# Reading a nanobody interface, substitution by substitution

The target is a Nocardia thermonuclease family protein, possibly a single domain of it: MSRVIDGDTVAILRDSSEVKIRMLGLDTPETEDPRTPVQCFGAEAAHHATALLAHKRVLVRPDPSQDRTDRYGRLLAYVWVDGALFNLDQIAQGFGYEYTYSPSHPYRYQREFHAAARYARAHDLGLWSPATCNGVTD

The starting binder is a nanobody: QVQLVESGGGLVQAGGSLRLSCAASGSKNKTLFMGWYRQAPGKERELVAAIITSVGAAYYADSVKGRFTISRDNAKNTVYLQMNSLKPEDTAVYYCAALYEYDLDRYWGQGTQVTVSS

This is the structural model for those sequences.
Amino acid sequence: MSRVIDGDTVAILRDSSEVKIRMLGLDTPETEDPRTPVQCFGAEAAHHATALLAHKRVLVRPDPSQDRTDRYGRLLAYVWVDGALFNLDQIAQGFGYEYTYSPSHPYRYQREFHAAARYARAHDLGLWSPATCNGVTD
Amino acid sequence: QVQLVESGGGLVQAGGSLRLSCAASGSKNKTLFMGWYRQAPGKERELVAAIITSVGAAYYADSVKGRFTISRDNAKNTVYLQMNSLKPEDTAVYYCAALYEYDLDRYWGQGTQVTVSS
Repeated sequence: MSRVIDGDTVAILRDSSEVKIRMLGLDTPETEDPRTPVQCFGAEAAHHATALLAHKRVLVRPDPSQDRTDRYGRLLAYVWVDGALFNLDQIAQGFGYEYTYSPSHPYRYQREFHAAARYARAHDLGLWSPATCNGVTD
Repeated sequence: QVQLVESGGGLVQAGGSLRLSCAASGSKNKTLFMGWYRQAPGKERELVAAIITSVGAAYYADSVKGRFTISRDNAKNTVYLQMNSLKPEDTAVYYCAALYEYDLDRYWGQGTQVTVSS
């Protein structure tokens, strides 16, 4: 079972333990950091993730070229739901930014995620719209 | 076994048009991403145009925007690249590429040469 923490972070239950998953290549506006204000479009990104992922079976696959976990112990992974690569879809619809942690060692799908980001920006989707954030979420 | 077969390349004068096609076969899964890369002599392979299947989105590199149109025939698992107003700098080997559902691999065609003379 998946639980959505925010637009780029979910949790699954494994043997009564929660495992947090940070979606590779995706950076959605922040909603759950108590040290920062909720960013523009953060609630929308989390809501969209909830509508698509909550209570669904997902496939979670790490990228062998990247660290397996981040410094907070979250699993770094790609998430598929109903055949779709959710990390890519969030970017393509304007619910988050493409994110590359190490430009000299990019994750496997960086080129495709960049294409998705360029598409979302060019079509004023989601956070890119002048009616929402005009590309500025902080 | 996944196979991507490109066709439609050739020699054309500047200002002319070509239509590339790429037929995908050999997987029971649907594509997530299908697109065209190109590689000019002495340059790195670059993404030119693509369809992000899950949202039906068409991406274009800035260098081809307004001149190239990508489309897809879902029933035939085929993508097309209509290339109009061709320039000598469009000369390259054009490669079809695909990502599939549940699959981490990126698949490539063998490439088709496009040559634009002045």

The target site combines a helical face (including Leu88, Asp89, Glu112, Ala116 and Tyr119), strand residues Leu59, Arg61, Tyr78 and Trp80, and loops around Gly83 and Tyr109. The nanobody's CDR2 lies against the helices, while CDR3 reaches the strands and loops. Numbering runs sequentially along each chain, without an antibody scheme.

All structures and outcomes here are computed, and none is measured. Each step alters the best nanobody so far, called the template, and is compared with it.

## Step 1: Ile52 to Leu, Tyr102 to His, Asp103 to Thr, Leu104 to Asn

Do these substitutions improve binding to the target?

Prediction: No, they make binding far worse, and the template stays. The variant cannot be placed reliably on the target. In the template, CDR2's Ile52 rests on target Leu88 and Ala116, while CDR3's Tyr102 meets target Leu59 and Gly83. The backbones of Asp103 and Leu104 hydrogen-bond to target Tyr109. Polar Asn may suit Leu104's aromatic neighbors poorly, but no substitution is isolated.

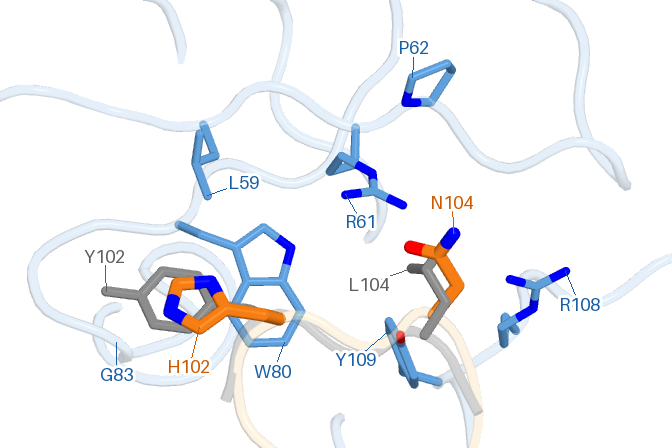
Leu104 to Asn and Tyr102 to His near target Leu59, Gly83 and Tyr109, with old side chains gray, new ones orange and target residues blue. The close-ups each come from a single predicted structure, whose polar contacts are dashed; the text follows the consensus of the predictions, so the two can differ.

## Step 2: Asp105 to Asn

In your view, does Asp105 to Asn make the binder stick better?

Prediction: No, binding stays roughly where it was, so the template stands. This CDR3 residue only grazes target Arg108 and Tyr109 as Asp, and Arg108 as Asn. Its charge apparently contributes little from this position.

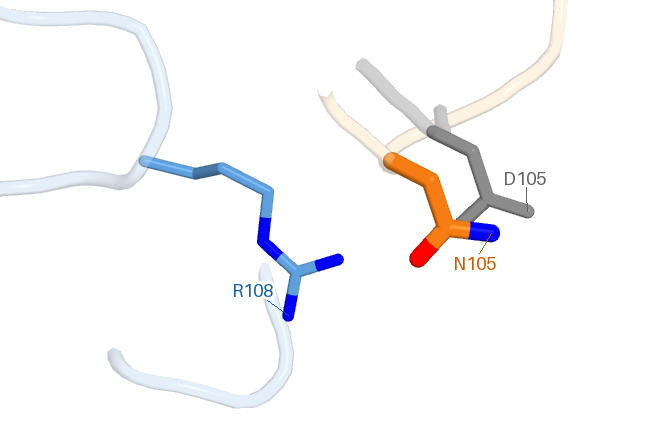
Asp105 to Asn beside target Arg108.

## Step 3: Tyr102 to Gly

How would Tyr102 to Gly change engagement with the target?

Prediction: It leaves engagement about unchanged and is not kept. The ring's packing on target Leu59 and Gly83 disappears, along with its hydrogen bond to the Gly83 backbone, and binder Leu104 stops packing on Tyr109. New contacts may compensate: binder Leu32 reaches target Ala84, and Glu101 reaches Trp80.

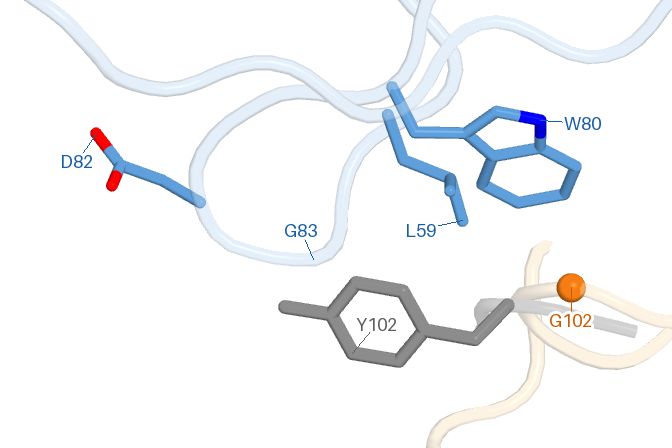
Tyr102 to Gly with target Leu59, Trp80 and Gly83.

## Step 4: Leu99 to Gly

Does Leu99 to Gly improve binding?

Prediction: No, it makes binding far worse and is discarded. CDR3's Leu99 lies against target Tyr109 and Glu112, whereas the Gly variant finds no dependable position. Gly removes that packing and loosens the backbone, either of which could unsettle this loop.

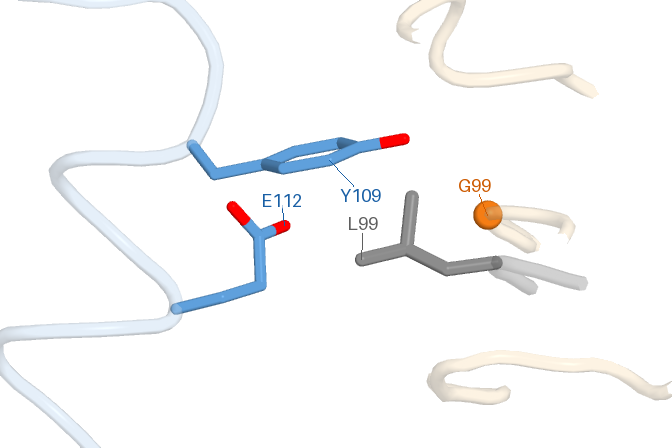
Leu99 to Gly with target Tyr109 and Glu112.

## Step 5: Leu32 to Ile

Would you expect Leu32 to Ile to help the binder stick?

Prediction: Yes, it improves binding, and this becomes the template. In CDR1, Leu32 only brushes target Trp80, Gly83, Ala84 and Leu85, while Ile32 settles against Leu85. Both are hydrophobic and equal in size, so Ile's branching nearer the backbone probably fits this nonpolar patch better.

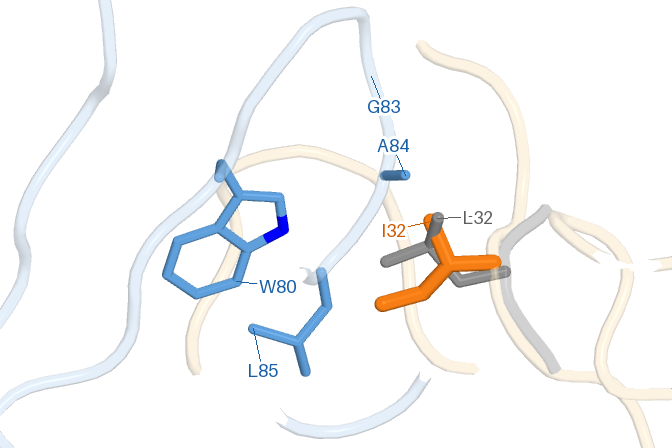
Leu32 to Ile with target Trp80, Gly83, Ala84 and Leu85.

## Step 6: Ala58 to Trp, Leu99 to Tyr

How would this pair change engagement with the target?

Prediction: It weakens engagement greatly, and the template stays. CDR2's Trp58 packs on target Tyr119, which Ala only skimmed, and Tyr99 keeps Leu's contacts with Tyr109 and Glu112. However, binder Arg106 now sits close to target Arg111. The added bulk may shift the interface and bring these positive charges together, though neither substitution can be singled out.

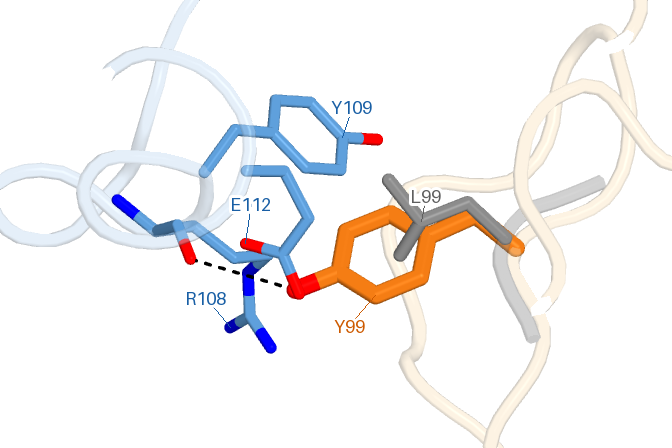
Leu99 to Tyr with target Arg108, Tyr109 and Glu112.

## Step 7: Tyr102 to Gly

With Ile32 in place, does Tyr102 to Gly improve binding?

Prediction: Yes, and it joins the template. Tyr's contacts with target Leu59, Trp80 and Gly83 give way to a hydrogen bond from the Gly102 backbone to target Arg61. Binder Glu101 now bonds to the Gly83 backbone, Leu104 packs on Arg61, and Ile32 reaches Ala84. Removing the ring seems to let the neighbors settle in. Since the same substitution is neutral in step 3, its value appears to depend on residue 32.

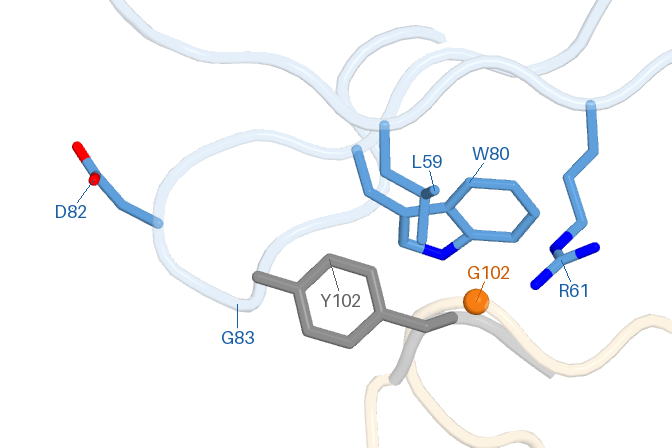
Tyr102 to Gly with target Leu59, Arg61, Trp80 and Gly83.

## Step 8: Gly102 to Phe

In your view, does Gly102 to Phe make the binder stick better?

Prediction: No, it makes binding far worse, so Gly remains. Phe covers target Leu59, Trp80 and Gly83, but the bond to Arg61 goes. Binder Glu101 loses its bond to Gly83, Ile32 leaves Ala84, and Leu104 leaves Arg108. The ring plausibly displaces useful contacts without offering the hydrogen bond that Tyr makes.

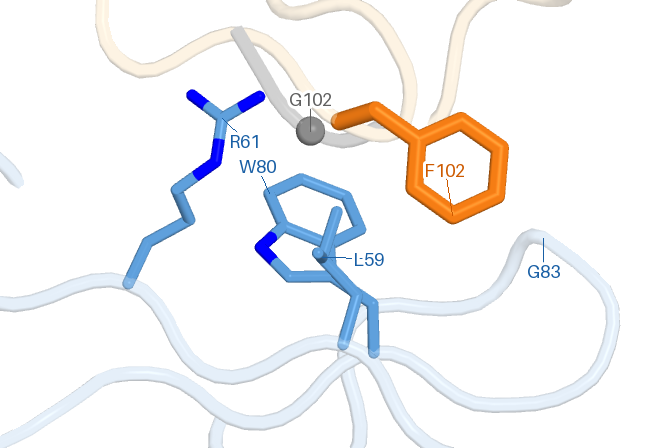
Gly102 to Phe with target Leu59, Arg61, Trp80 and Gly83.

## Step 9: Gly102 to Asn, Leu104 to Ile

How would these CDR3 substitutions change engagement?

Prediction: They strengthen engagement, and both enter the template. Asn102 touches target Leu59 and trades the Arg61 bond for a backbone-to-backbone bond with Gly83. Ile104 keeps packing on target Tyr78 and Arg108 and bonding to Tyr109, while exchanging Arg61 and Pro64 for Trp80. The backbone of framework Arg45 also bonds to target Arg111, though some packing on Ala84 and Glu112 is lost. A compact polar residue and a branched hydrophobe seem to suit this mixed surface, but their contributions cannot be separated.

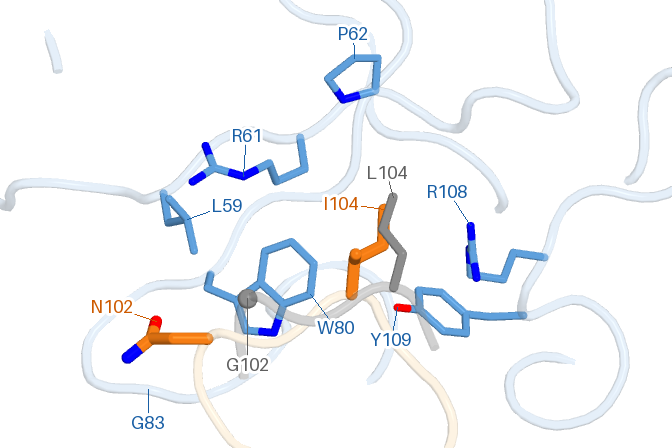
Leu104 to Ile and Gly102 to Asn with target Leu59, Trp80, Gly83 and Tyr109.

## Step 10: Tyr59 to Gly, Asn102 to Gly

Do these substitutions improve binding?

Prediction: No, they make binding far worse, and neither is kept. CDR2's Tyr59 lies on target Ala115 and Arg118, whereas Gly hardly reaches the helix. Gly102 bonds to target Arg61 in place of Leu59 and Gly83 contacts, and Ile104 leaves Trp80. Binder Asp105 gains a salt bridge to Arg108, but Arg106 approaches the like-charged Arg111. Thinning both regions together may cost too much packing.

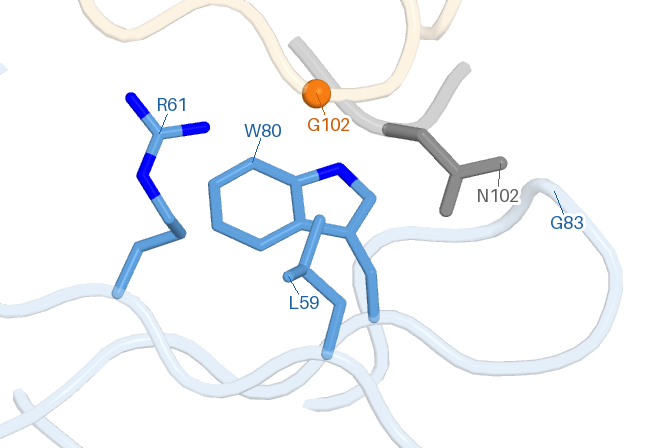
Asn102 to Gly with target Leu59, Arg61, Trp80 and Gly83.

## Step 11: Phe33 to Gln, Tyr59 to Arg

Would you expect this pair to help the binder stick?

Prediction: No, it makes binding far worse, and the template stands. No reliable complex emerges. Gln removes the CDR1 ring resting on target Glu112, while Arg59 would bring positive charge near target Arg118. Either could be responsible.

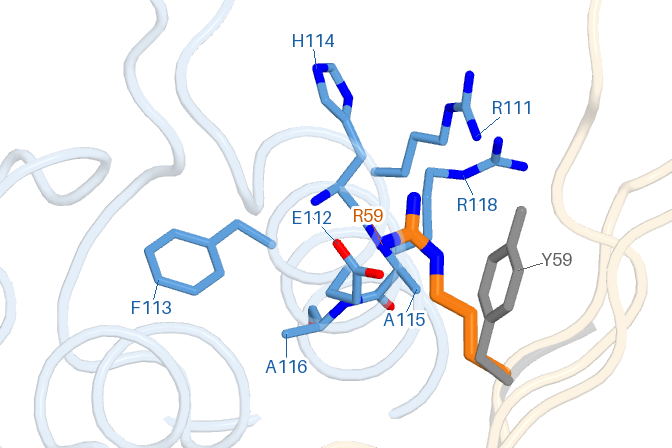
Tyr59 to Arg, overlaid on the template's pose, near target Arg111, Ala115 and Arg118.

## Step 12: Asp105 to Asn

How would Asp105 to Asn change engagement in the current template?

Prediction: It leaves engagement about unchanged and is not kept. Asp skims target Arg108 and Tyr109, and Asn skims only Tyr109. As in step 2, the charge seems dispensable.

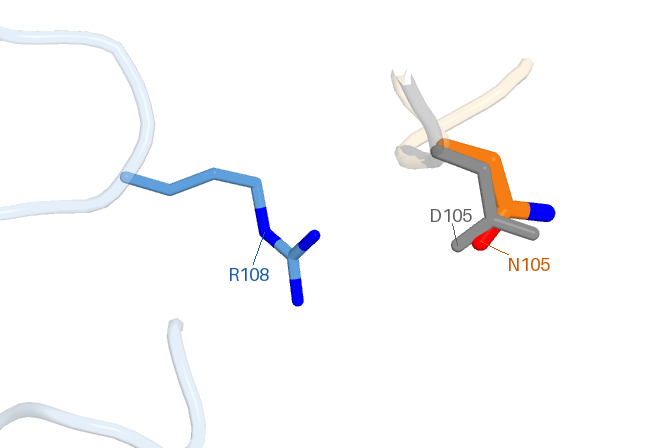
Asp105 to Asn beside target Arg108.

## Step 13: Leu99 to Ala

Does Leu99 to Ala improve binding?

Prediction: No, it makes binding far worse, so Leu stays. Leu99 packs on target Tyr109, and the Ala variant has no convincing placement. Ala is less flexible than Gly, so lost bulk is a plausible cause, at least with these neighbors.

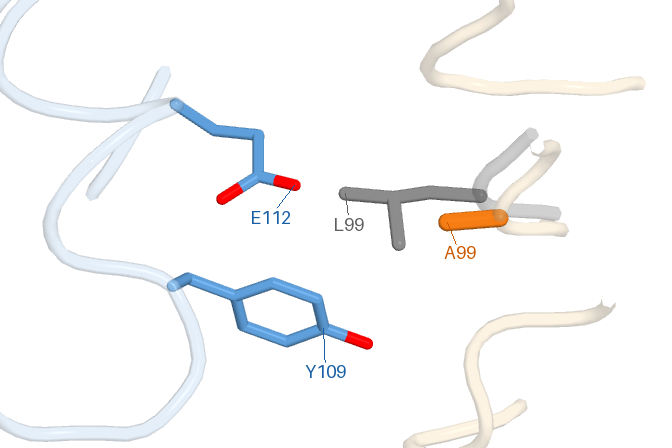
Leu99 to Ala with target Tyr109 and Glu112.

## Step 14: Ile52 to Ser, Ser54 to Gly, Tyr59 to Asp, Arg106 to Glu

In your view, do these substitutions make the binder stick better?

Prediction: No, they make binding far worse and are discarded. The variant cannot be positioned with confidence. It gives up the side chains that pack on target Leu88, Ala116, Ala115 and Arg118, and the hydroxyl that bonds to Asp89. In CDR3, Glu106 replaces a salt bridge to target Glu112 with potential repulsion. Any of these could contribute.

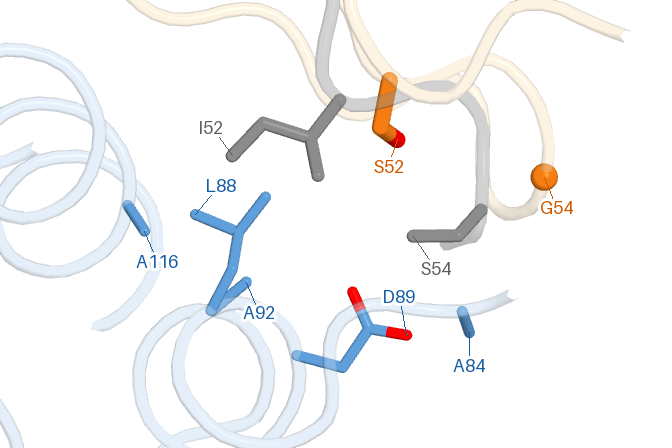
Ile52 to Ser and Ser54 to Gly, overlaid on the template's pose, near target Leu88, Asp89 and Ala116.

## Step 15: Phe33 to Tyr, Leu99 to Phe, Glu101 to Pro, Asn102 to Val

How would these substitutions change engagement?

Prediction: They weaken engagement greatly, and the template stays. Again, no trustworthy complex forms. Tyr33 and Phe99 add bulk by target Glu112 and Tyr109, while Pro101 and Val102 restrict the backbone where CDR3 meets target Gly83. Crowding or an altered loop shape is possible, but the cause is unresolved.

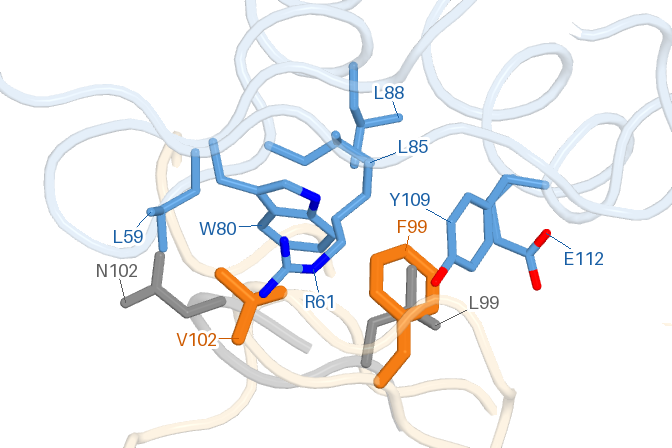
Leu99 to Phe and Asn102 to Val with target Leu59, Trp80, Tyr109 and Glu112.

## Step 16: Thr53 to Ile, Tyr59 to Gly, Leu99 to Ala, Asp105 to Asn

Do these substitutions improve binding?

Prediction: Yes, and all join the template. CDR2's residue 53 makes no lasting target contact before or after, and Gly59 gives up Tyr's packing. Ala99 still reaches target Tyr109, to which the Asn105 backbone now bonds. In CDR1, Lys30 gains target Gly83, and Ile32 gains Trp80 and Ala84. Framework Asp62 loses its salt bridge to target Arg118, Asn102 its backbone bond to Gly83, and Ile104 its packing on Trp80.

Ala99 alone is strongly unfavorable, Asn105 alone is neutral, and Gly59 belongs to the unfavorable pair in step 10. The combination may seat the binder slightly differently, but no single substitution earns the credit.

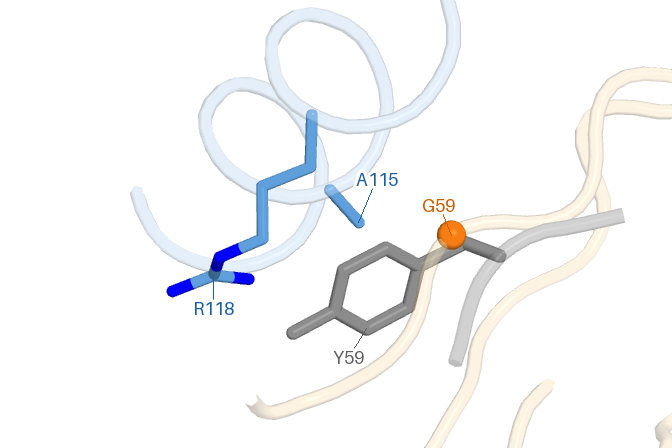
Tyr59 to Gly with target Ala115 and Arg118.

## Step 17: Tyr100 to Ser

Would you expect Tyr100 to Ser to help the binder stick?

Prediction: No, it makes binding far worse, so Tyr stays. Both residues only graze target Trp80, so the contacts do not explain the loss. The ring may support the shape of CDR3.

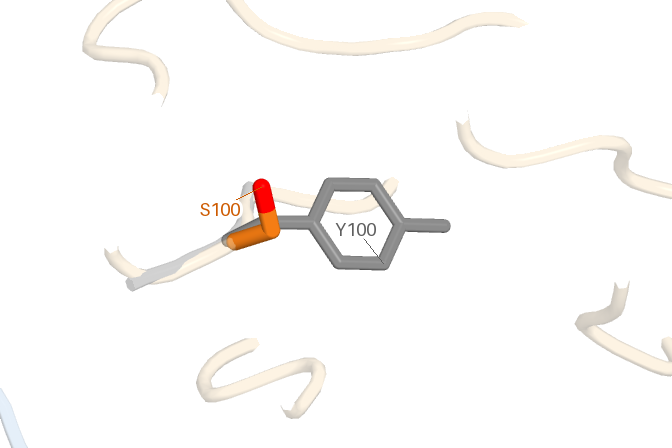
Tyr100 to Ser, with no target residue close enough to be drawn.

## The resulting design

The best design comes from step 16: QVQLVESGGGLVQAGGSLRLSCAASGSKNKTIFMGWYRQAPGKERELVAAIIISVGAAGYADSVKGRFTISRDNAKNTVYLQMNSLKPEDTAVYYCAAAYENDINRYWGQGTQVTVSS

It carries Ile32, Ile53, Gly59, Ala99, Asn102, Ile104 and Asn105. Its interface is modelled confidently, and its predicted binding is far better than the starting nanobody's.

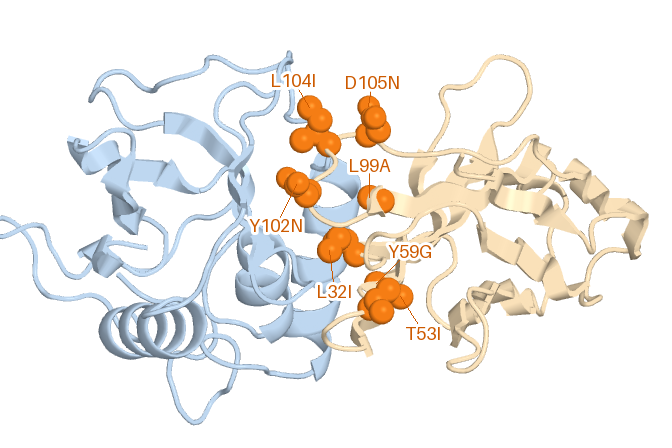
The final complex, with the target pale blue, the binder pale orange and side chains that differ from the start as orange spheres.

## What this target wants from a binder

The predictions favor branched hydrophobes on the nonpolar patches: binder Ile32 on target Trp80, Ala84 and Leu85, Ile52 on Leu88 and Ala116, and Ile104 by Tyr78. Binder Phe33 covers target Tyr109 and Glu112. Only position 32 among these is tested alone.

They also favor polar partners: binder Tyr37 and positively charged Arg106 for target Glu112, Ser54 for Asp89, and Glu101 for Gly83. The backbone of binder residues 103 to 105 bonds to target Tyr109. Alongside Ile32, position 102 does best when small or compact and polar, with the final Asn bonding to target Arg61.

The predictions argue against Phe at 102, replacing Tyr100 with Ser, and arrangements that bring binder Arg106 near target Arg111. Position 99 depends on context: shrinking it alone is costly, both combinations with an aromatic there fare badly, and Ala is favored only together with Ile53, Gly59 and Asn105.